Engineer: The surface this binder covers is mostly loops, rich in aromatic residues and prolines, on a ParB/Sulfiredoxin domain-containing protein from Actinomycetes.

The target sequence is: MKRQPFPLADQVPDQLRGVLLDFWWDAERPWQLDLPVTRFPVERLCWQLDLPMWAVHGVPFQVSPAQVAAAPDRYPVQHARTMAADLRYPLHIAWLTGRPTVLDGVHRLLGAQLAGHPTVLVKVVPDDRFDDFAVPAP

The starting design, a 68-residue minibinder, is: MSKEERFKLFGELGEKIIKEMKKDGIDLKSVSSKEIYDYLEKHGVSKFKSPKEVYAFMAYLFIVYFID

This is the structural model for those sequences.
């Protein structure tokens, strides 16, 4: 299957390469995958919390989750999303560039870390399932 | 269009569209790309000059508002 390239690929900072998928995908469709829910160590995902993956004032890729946690008054929108994150819902993770990488759920990950949880619920998405939620190219 | 001009336009349109979607009861955590595209067509955002521009705006909404 040909995948639609991520439409803002030229806007993704170099330090986020291999962290964000390089193809466009439907955020709803991973939830349709019947993948097992397991617990996964928060500490193995925390490397992502230092990357500038969150928007500020509508501009993407500006602030890291760690920066938001350190200065919640400066980043009230991202802090509020973190505080509202519902840890009953598993994160979607995949192995990208040889390490476990959160595809969806970084606000839930930060929330779990701040609450001192050693593990978080995850669904591990195998790379042979990426075509099940990728947007097909025309 | 420059990167700054693109994100300024997308930011203004995005705030408006997200407010309208919430008013219409659309669950941003479960909405499909097709539903978003159809919504944008109904609300006049399809006035972008090409499908590439529509897809770029949808990807912007995805990053800023839809994924956790």
């Amino acid at each position: 299957m040909k995948r639609q390239p991520f439409p803002l690929a030229d806007q993704v900072p170099d330090q986020l390469r291999g962290v964000l998928l390089d193809f466009w995908w439907d955020a709803e469709r991973p939830w349709q995958l019947d993948l097992p829910v397991t617990r996964f160590p928060v500490e193995r995902l925390c490397w992502q919390l230092d990357l500038p993956m969150w928007a500020v004032h509508g501009v993407p890729f500006q602030v890291s989750p760690a920066q938001v946690a350190a200065a919640p008054d400066r980043y009230p929108v991202q802090h509020a999303r973190t505080m509202a994150a519902d840890l009953r819902y598993p994160l979607h993770i995949a192995w990208l560039t040889g390490r476990p990488t959160v595809l969806d759920g970084v606000h839930r990950l930060l929330g779990a870390q701040l609450a001192g949880h050693p593990t978080v619920l995850v669904k591990v998405v195998p790379d042979d399932r990426f075509d099940d939620f990728a947007v097909p190219a025309p | 269009m420059s990167k700054e001009e693109r994100f300024k336009l997308f930011g203004e349109l995005g705030e408006k569209i997200i407010k309208e979607m919430k008013k219409d009861g659309i669950d941003l955590k479960s909405v499909s790309s097709k539903e978003i595209y159809d919504y944008l067509e109904k609300h006049g955002v399809s006035k972008f000059k090409s499908p590439k521009e529509v897809y770029a705006f949808m990807a912007y909404l995805f990053i800023v508002y839809f994924i956790d």

How do they meet?

Analyst: The binder's third helix lies against target Phe6 to Leu8, Trp24 to Ala27 and Gly58 to Phe61, while its tail reaches target Arg81 and His107. Every structure and binding outcome here is a computer prediction rather than a measurement.

Engineer: The first candidate is Ala56→Glu, in the third helix, where the alanine only grazes target Pro7 and Leu8. What happens?

Analyst: It comes out about level in the prediction, so the starting design remains the current lead. The glutamate rests against target Leu8, a contact that apparently adds little.

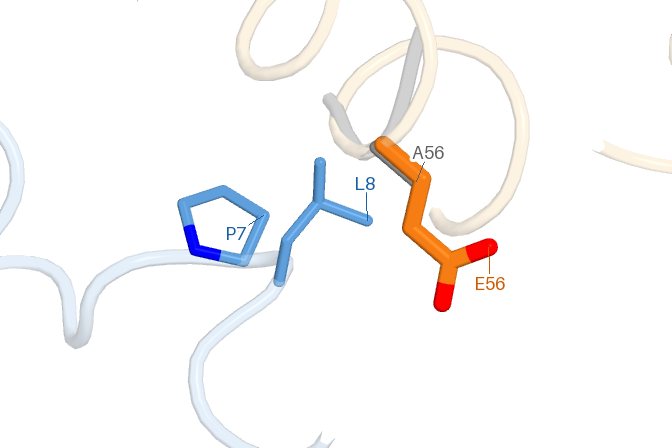
Ala56→Glu beside target Pro7 and Leu8, with the old side chain gray, the new one orange and target residues blue. Only one of the repeated predictions is pictured each time, with dashes for its possible hydrogen bonds; the discussion ignores those that don't recur across predictions.

Engineer: What about Ala59→Met? That alanine, on the same helix, nestles against target Phe6, Pro7 and Leu8.

Analyst: This one comes out behind in the prediction. It has no reliable bound position, so I can only infer that methionine is too long for the space.

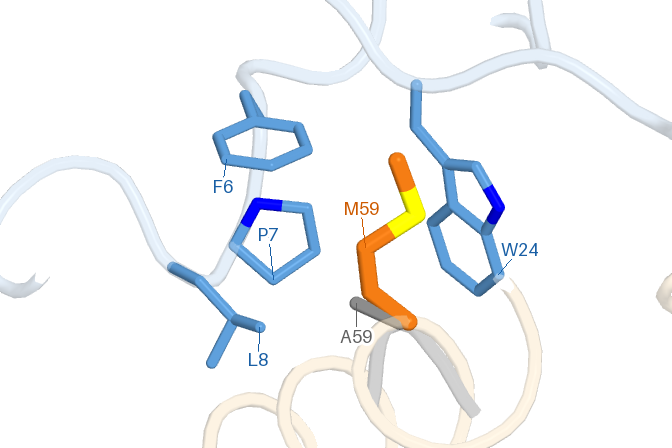
Ala59→Met with target Phe6, Pro7, Leu8 and Trp24.

Engineer: Binder Tyr60 lies against target Gly58 and Pro60 and hydrogen-bonds to the Gly58 backbone. How does Tyr60→Asn fare?

Analyst: Far behind in the prediction, with no dependable placement. Asparagine can form hydrogen bonds, but probably lacks the reach and the broad ring needed to cover that loop.

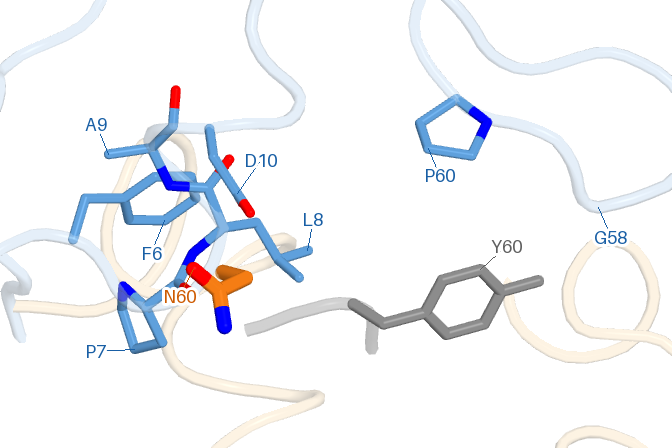
Tyr60→Asn laid onto the earlier design's pose, near target Phe6 to Asp10, Gly58 and Pro60.

Engineer: And Gly11→Phe, in the first helix, where the glycine has no lasting contact with the target?

Analyst: It comes out ahead in the prediction and becomes the current lead. The ring settles against target His57 and Gly58, though binder Asp68 loses touch with target Gly105. Phenylalanine probably covers unused surface, and may also steady the helix.

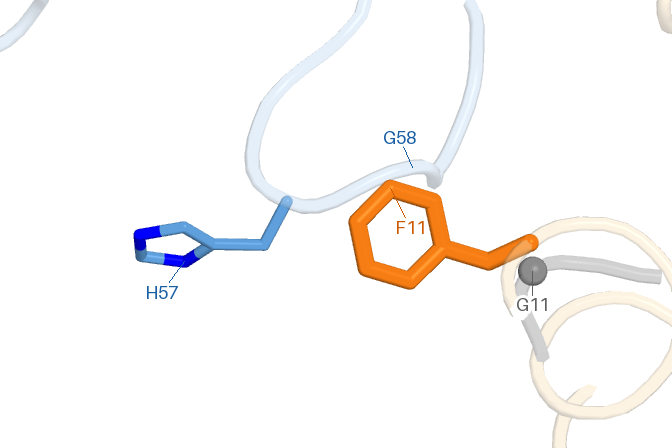
Gly11→Phe with target His57 and Gly58.

Engineer: Binder Ser32 sits in a loop, touching target Glu28. What does Ser32→Tyr do?

Analyst: The prediction puts it far behind the current lead. Tyrosine meets target Arg29 instead, and binder Ser33 loses its hydrogen bonds to target Asp26. The bulky ring seems to pull its neighbour out of position.

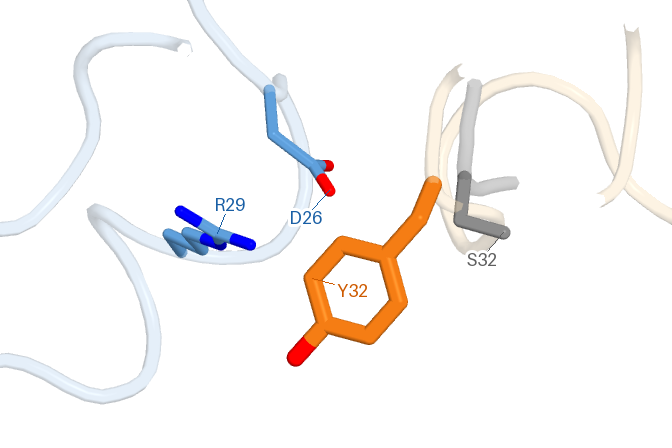
Ser32→Tyr with target Asp26 and Arg29, the old binder laid onto the new pose.

Engineer: In the current lead, Ala59 touches target Phe6, Pro7, Leu8 and Trp24. How about Ala59→Ser?

Analyst: That candidate comes out far behind in the prediction, and its placement is uncertain. Serine is scarcely larger, so the likely cost is burying a hydroxyl among nonpolar side chains.

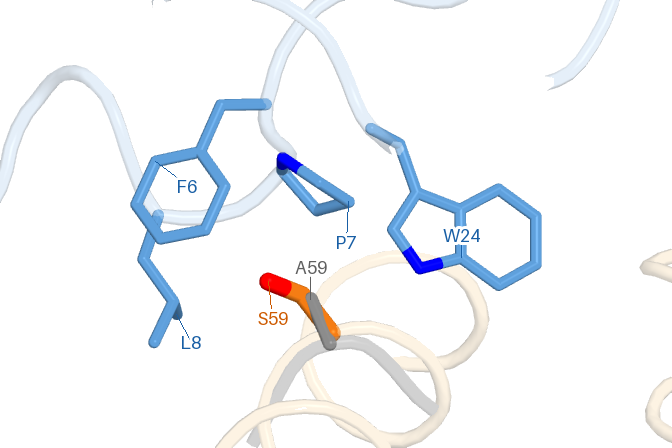
Ala59→Ser with target Phe6, Pro7, Leu8 and Trp24.

Engineer: Take Phe11→His/Leu28→Ile/Ala59→Val together. Binder Phe11 covers target His57 and Gly58, the binder's loop residue Leu28 has no regular partner, and Ala59 faces that nonpolar cluster.

Analyst: Together they come out far behind in the prediction. Histidine keeps both contacts and adds a hydrogen bond to the target His57 backbone, isoleucine stays unengaged, and valine keeps alanine's neighbours. Binder Tyr55 gains target Gln4, but binder Ile63 loses target Phe61. Crowding by valine is plausible, though no change is isolated.

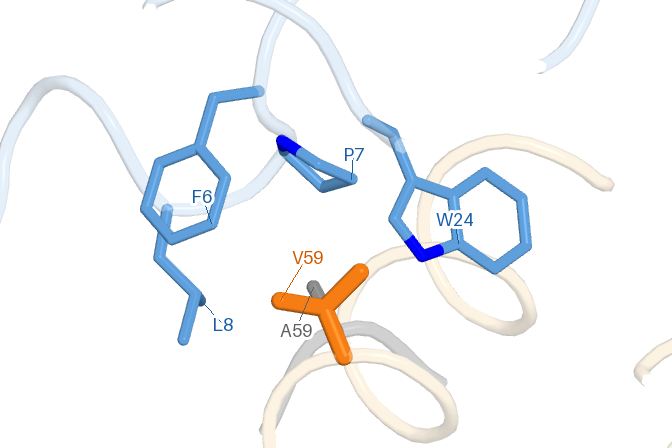
Ala59→Val with target Phe6, Pro7, Leu8 and Trp24.

Engineer: Lys29, in a binder loop, leans on target Tyr89, and its backbone hydrogen-bonds to target Trp31. Where does Lys29→Arg land?

Analyst: Ahead in the prediction, so it joins Phe11 in the current lead. Arginine keeps both interactions and adds a hydrogen bond to target Tyr89, probably the source of the gain, since its flat end suits both packing and bonding. Binder Glu35 also comes near the like-charged target Glu28.

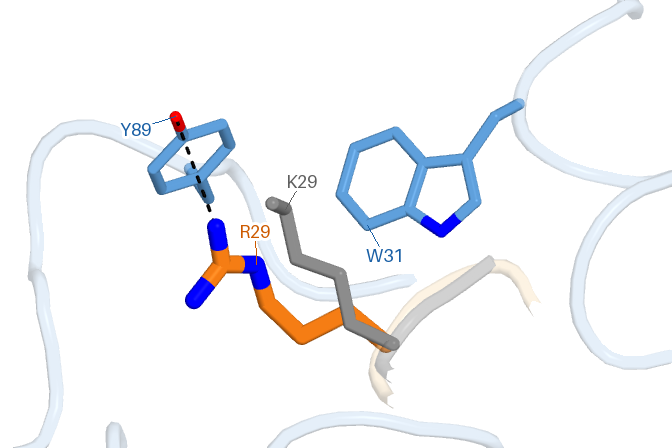
Lys29→Arg with target Trp31 and Tyr89.

Engineer: What of Tyr60→Trp, replacing the ring that covers target Gly58 and Pro60 and bonds to the Gly58 backbone?

Analyst: It comes out behind in the prediction. Tryptophan makes the same contacts, so they don't explain the drop.

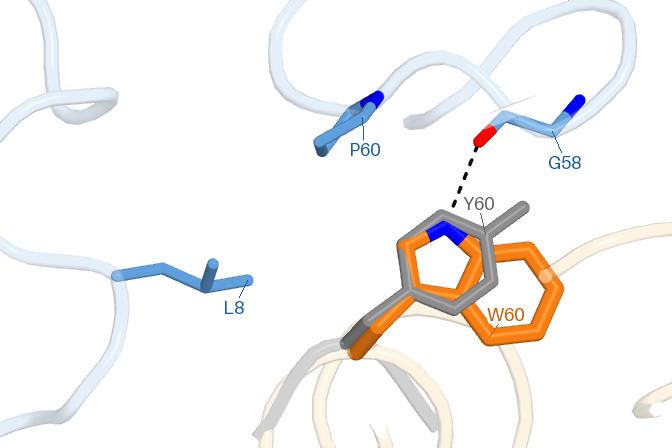
Tyr60→Trp with target Leu8, Gly58 and Pro60.

Engineer: Consider Arg29→Lys/Phe62→Trp/Val64→Ser. The arginine engages target Trp31 and Tyr89. On the third helix, the phenylalanine touches target Trp24, Trp25 and Ala27, and the valine touches target Ala55 while its backbone bonds to Arg81.

Analyst: This combination falls far behind in the prediction. Tryptophan contacts target Phe6 and Trp25 to Ala27, bonding to the Trp25 backbone, but lysine only brushes its neighbours and serine keeps just the backbone bond. Binder Ala59 loses target Phe6, and binder Tyr65 its bond to target Arg81. These scattered losses may outweigh what the larger ring adds.

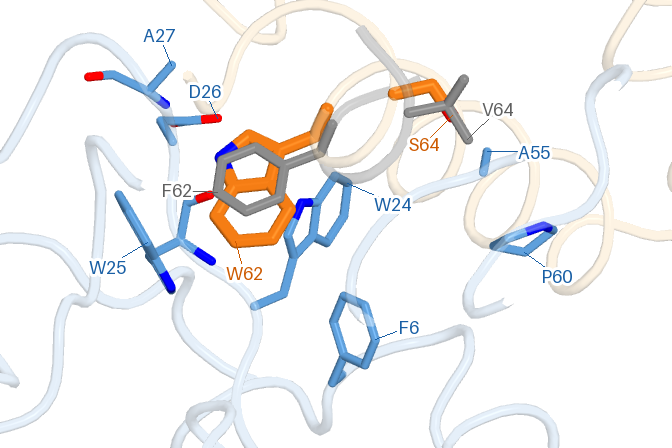
Phe62→Trp/Val64→Ser with target Phe6, Trp24 to Ala27, Ala55 and Pro60.

Engineer: And Ser30→Ile/Tyr55→Ala/Phe62→Pro? The loop serine touches target Glu28 and Trp31, the third-helix tyrosine target Pro7, and the phenylalanine target Trp24, Trp25 and Ala27.

Analyst: It comes out far behind in the prediction, without a trustworthy bound arrangement. Proline may disrupt the helix, and two aromatic rings disappear, but the blame can't be apportioned.

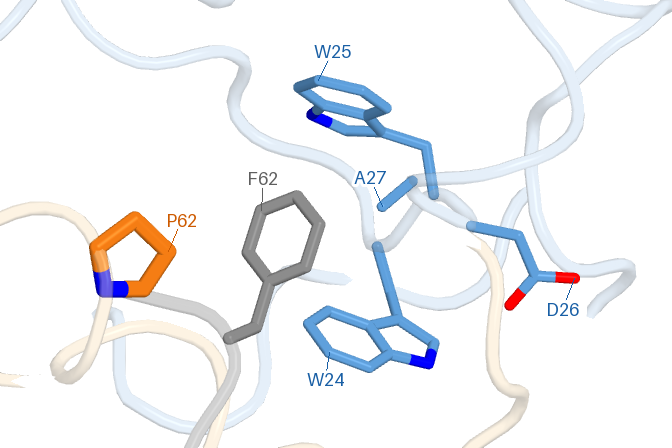
Phe62→Pro laid onto the earlier design's pose, beside target Trp24 to Ala27.

Engineer: Next is Ser33→Leu/Tyr60→Trp/Phe62→Arg. The serine, in the second helix, bonds to target Asp26 through backbone and side chain. The tyrosine covers target Gly58 and Pro60, and the phenylalanine target Trp24, Trp25 and Ala27.

Analyst: The trio comes out ahead in the prediction, and all three enter the current lead. Leucine keeps the backbone bond and lies against target Trp24 and Asp26. Arginine touches target Trp24 and Ala27 and bonds to the Trp25 backbone. Tryptophan retains target Pro60 and the Gly58 bond. Among other shifts, binder Ile63 gains a backbone bond to target Arg81, while binder Phe7 loses target Gln11 and Pro60.

Since Tyr60→Trp alone falls behind, the gain probably lies around target Trp24, where nonpolar surface adjoins backbone available for bonding. The shares of leucine and arginine can't be separated.

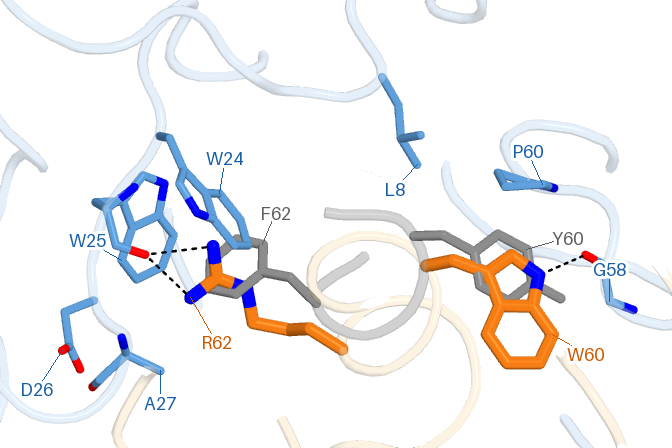
Tyr60→Trp/Phe62→Arg with target Leu8, Trp24 to Ala27, Gly58 and Pro60.

Engineer: How does Leu33→Gly/Ala56→Glu/Arg62→Lys compare? The leucine and arginine hold the target's Trp24 to Ala27 stretch, while the alanine skims target Pro7 and Leu8.

Analyst: In the prediction it comes out far behind. Glycine hardly reaches target Asp26, glutamate meets target Pro7 and Leu8, and lysine touches target Trp24 and Trp25, keeping the backbone bond. Binder Ile63 and Phe66 lose their bonds to target Arg81. Glycine, which removes packing and can loosen a helix, is a reasonable but unproven suspect.

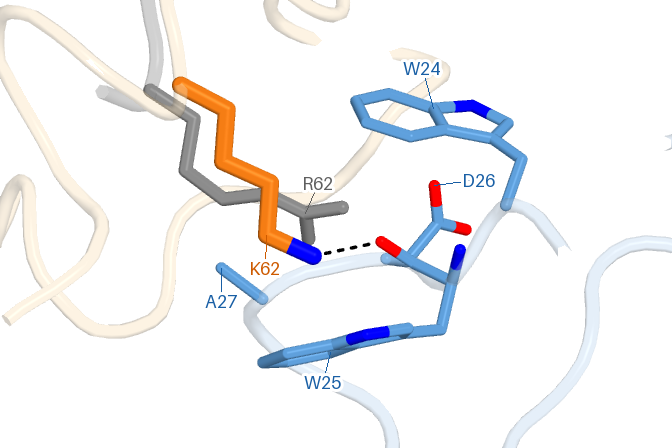
Arg62→Lys with target Trp24, Trp25, Asp26 and Ala27.

Engineer: What about Ser32→His, at the loop serine touching target Glu28?

Analyst: It comes out behind in the prediction, despite touching target Asp26 and Glu28 and hydrogen-bonding to Asp26. Those contacts don't account for the result, but with tyrosine also behind, this position may prefer a small residue.

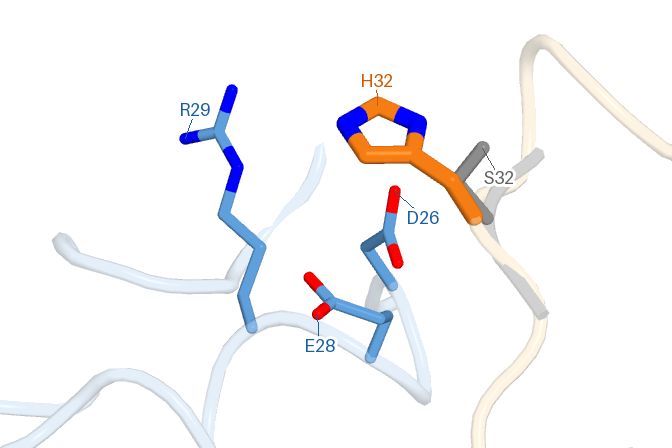
Ser32→His with target Asp26, Glu28 and Arg29.

Engineer: Then there is Leu33→Tyr/Phe66→Ser/Ile67→Lys. The leucine touches target Trp24 and Asp26. In the binder's tail, the Phe66 backbone bonds to target Arg81, and Ile67 now has no consistent contact.

Analyst: That set comes out far behind in the prediction. Tyrosine adds a hydrogen bond to target Trp24 and the lysine backbone bonds to target His107, but serine only grazes target Arg81. Binder Ala59 and Arg62 both lose target Trp24, and Arg62 its bond to target Trp25. Tyrosine may disturb that patch, though the tail changes could also matter.

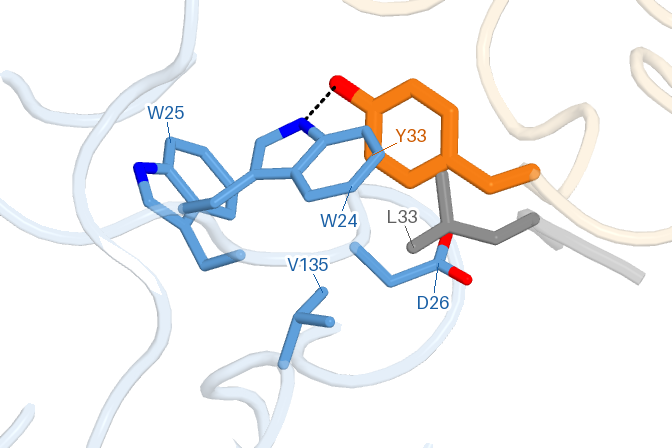
Leu33→Tyr with target Trp24, Trp25, Asp26 and Val135.

Engineer: And Leu33→Tyr/Arg62→Gln? Both old residues touch target Trp24, and the arginine also contacts target Ala27 and the Trp25 backbone.

Analyst: The pair ends up behind in the prediction. Tyrosine keeps leucine's contacts and reaches target Val135, whereas glutamine makes only a hydrogen bond to target Trp24. Binder Ile63 loses its bond to target Arg81. Giving up arginine's contacts may contribute, but neither change is seen alone.

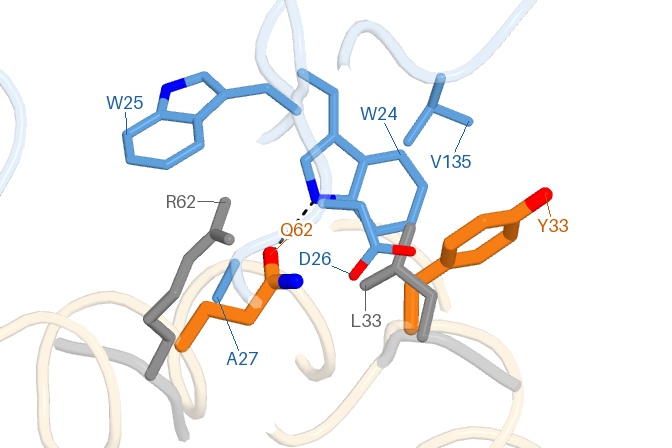
Leu33→Tyr/Arg62→Gln with target Trp24 to Ala27 and Val135.

Engineer: How about Met58→Gln/Phe66→Leu? The third-helix methionine now just brushes target Trp24, and the phenylalanine bonds to target Arg81 through its backbone.

Analyst: This candidate comes out ahead in the prediction and becomes the current lead. Glutamine still only brushes target Trp24, and leucine keeps the backbone bond, so the contacts leave the gain unexplained.

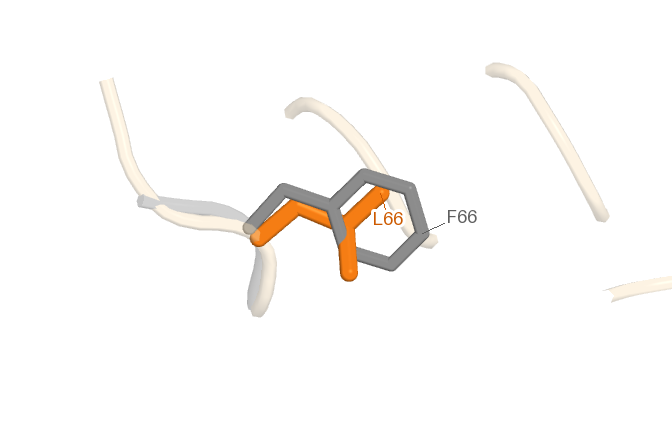
Phe66→Leu, with no target residue close enough to be drawn.

Engineer: Which design is best overall?

Analyst: That one, carrying Gly11→Phe/Lys29→Arg/Ser33→Leu/Met58→Gln/Tyr60→Trp/Phe62→Arg/Phe66→Leu. It comes out far ahead of the start in the prediction, with a confidently modelled interface.

Its sequence is: MSKEERFKLFFELGEKIIKEMKKDGIDLRSVSLKEIYDYLEKHGVSKFKSPKEVYAFQAWLRIVYLID

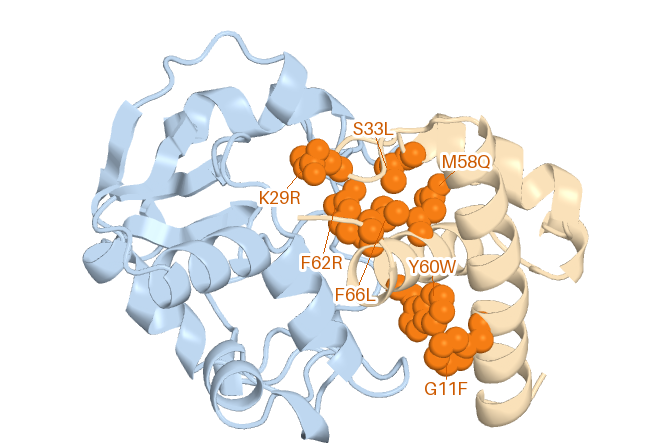
The whole final complex, with the target pale blue, the binder pale orange and side chains that differ from the start as orange spheres.

Engineer: So what does this target want from a binder?

Analyst: On the binder's third helix, the predictions favor a tiny nonpolar alanine at 59, against target Pro7, Leu8 and Trp24, and an aromatic hydrogen-bond donor at 60, for target Gly58 and Pro60. Tyrosine is preferred there in the direct comparison, although the best design carries tryptophan.

Elsewhere on the binder they favor phenylalanine at 11, over target His57 and Gly58, and arginine at 29, beside target Tyr89. Leucine at 33 and arginine at 62 are supported in combination, covering target Trp24 and bonding to the Trp25 backbone. The best design also holds target Arg81 through backbone bonds, and target His107 through binder Asp68.

The predictions argue against bulk or polarity at binder position 59, a short polar residue at 60 and rings at 32, and less certainly against glycine or tyrosine at 33 and proline at 62. An added hydrogen bond is no guarantee, since several candidates gain one and still come out behind.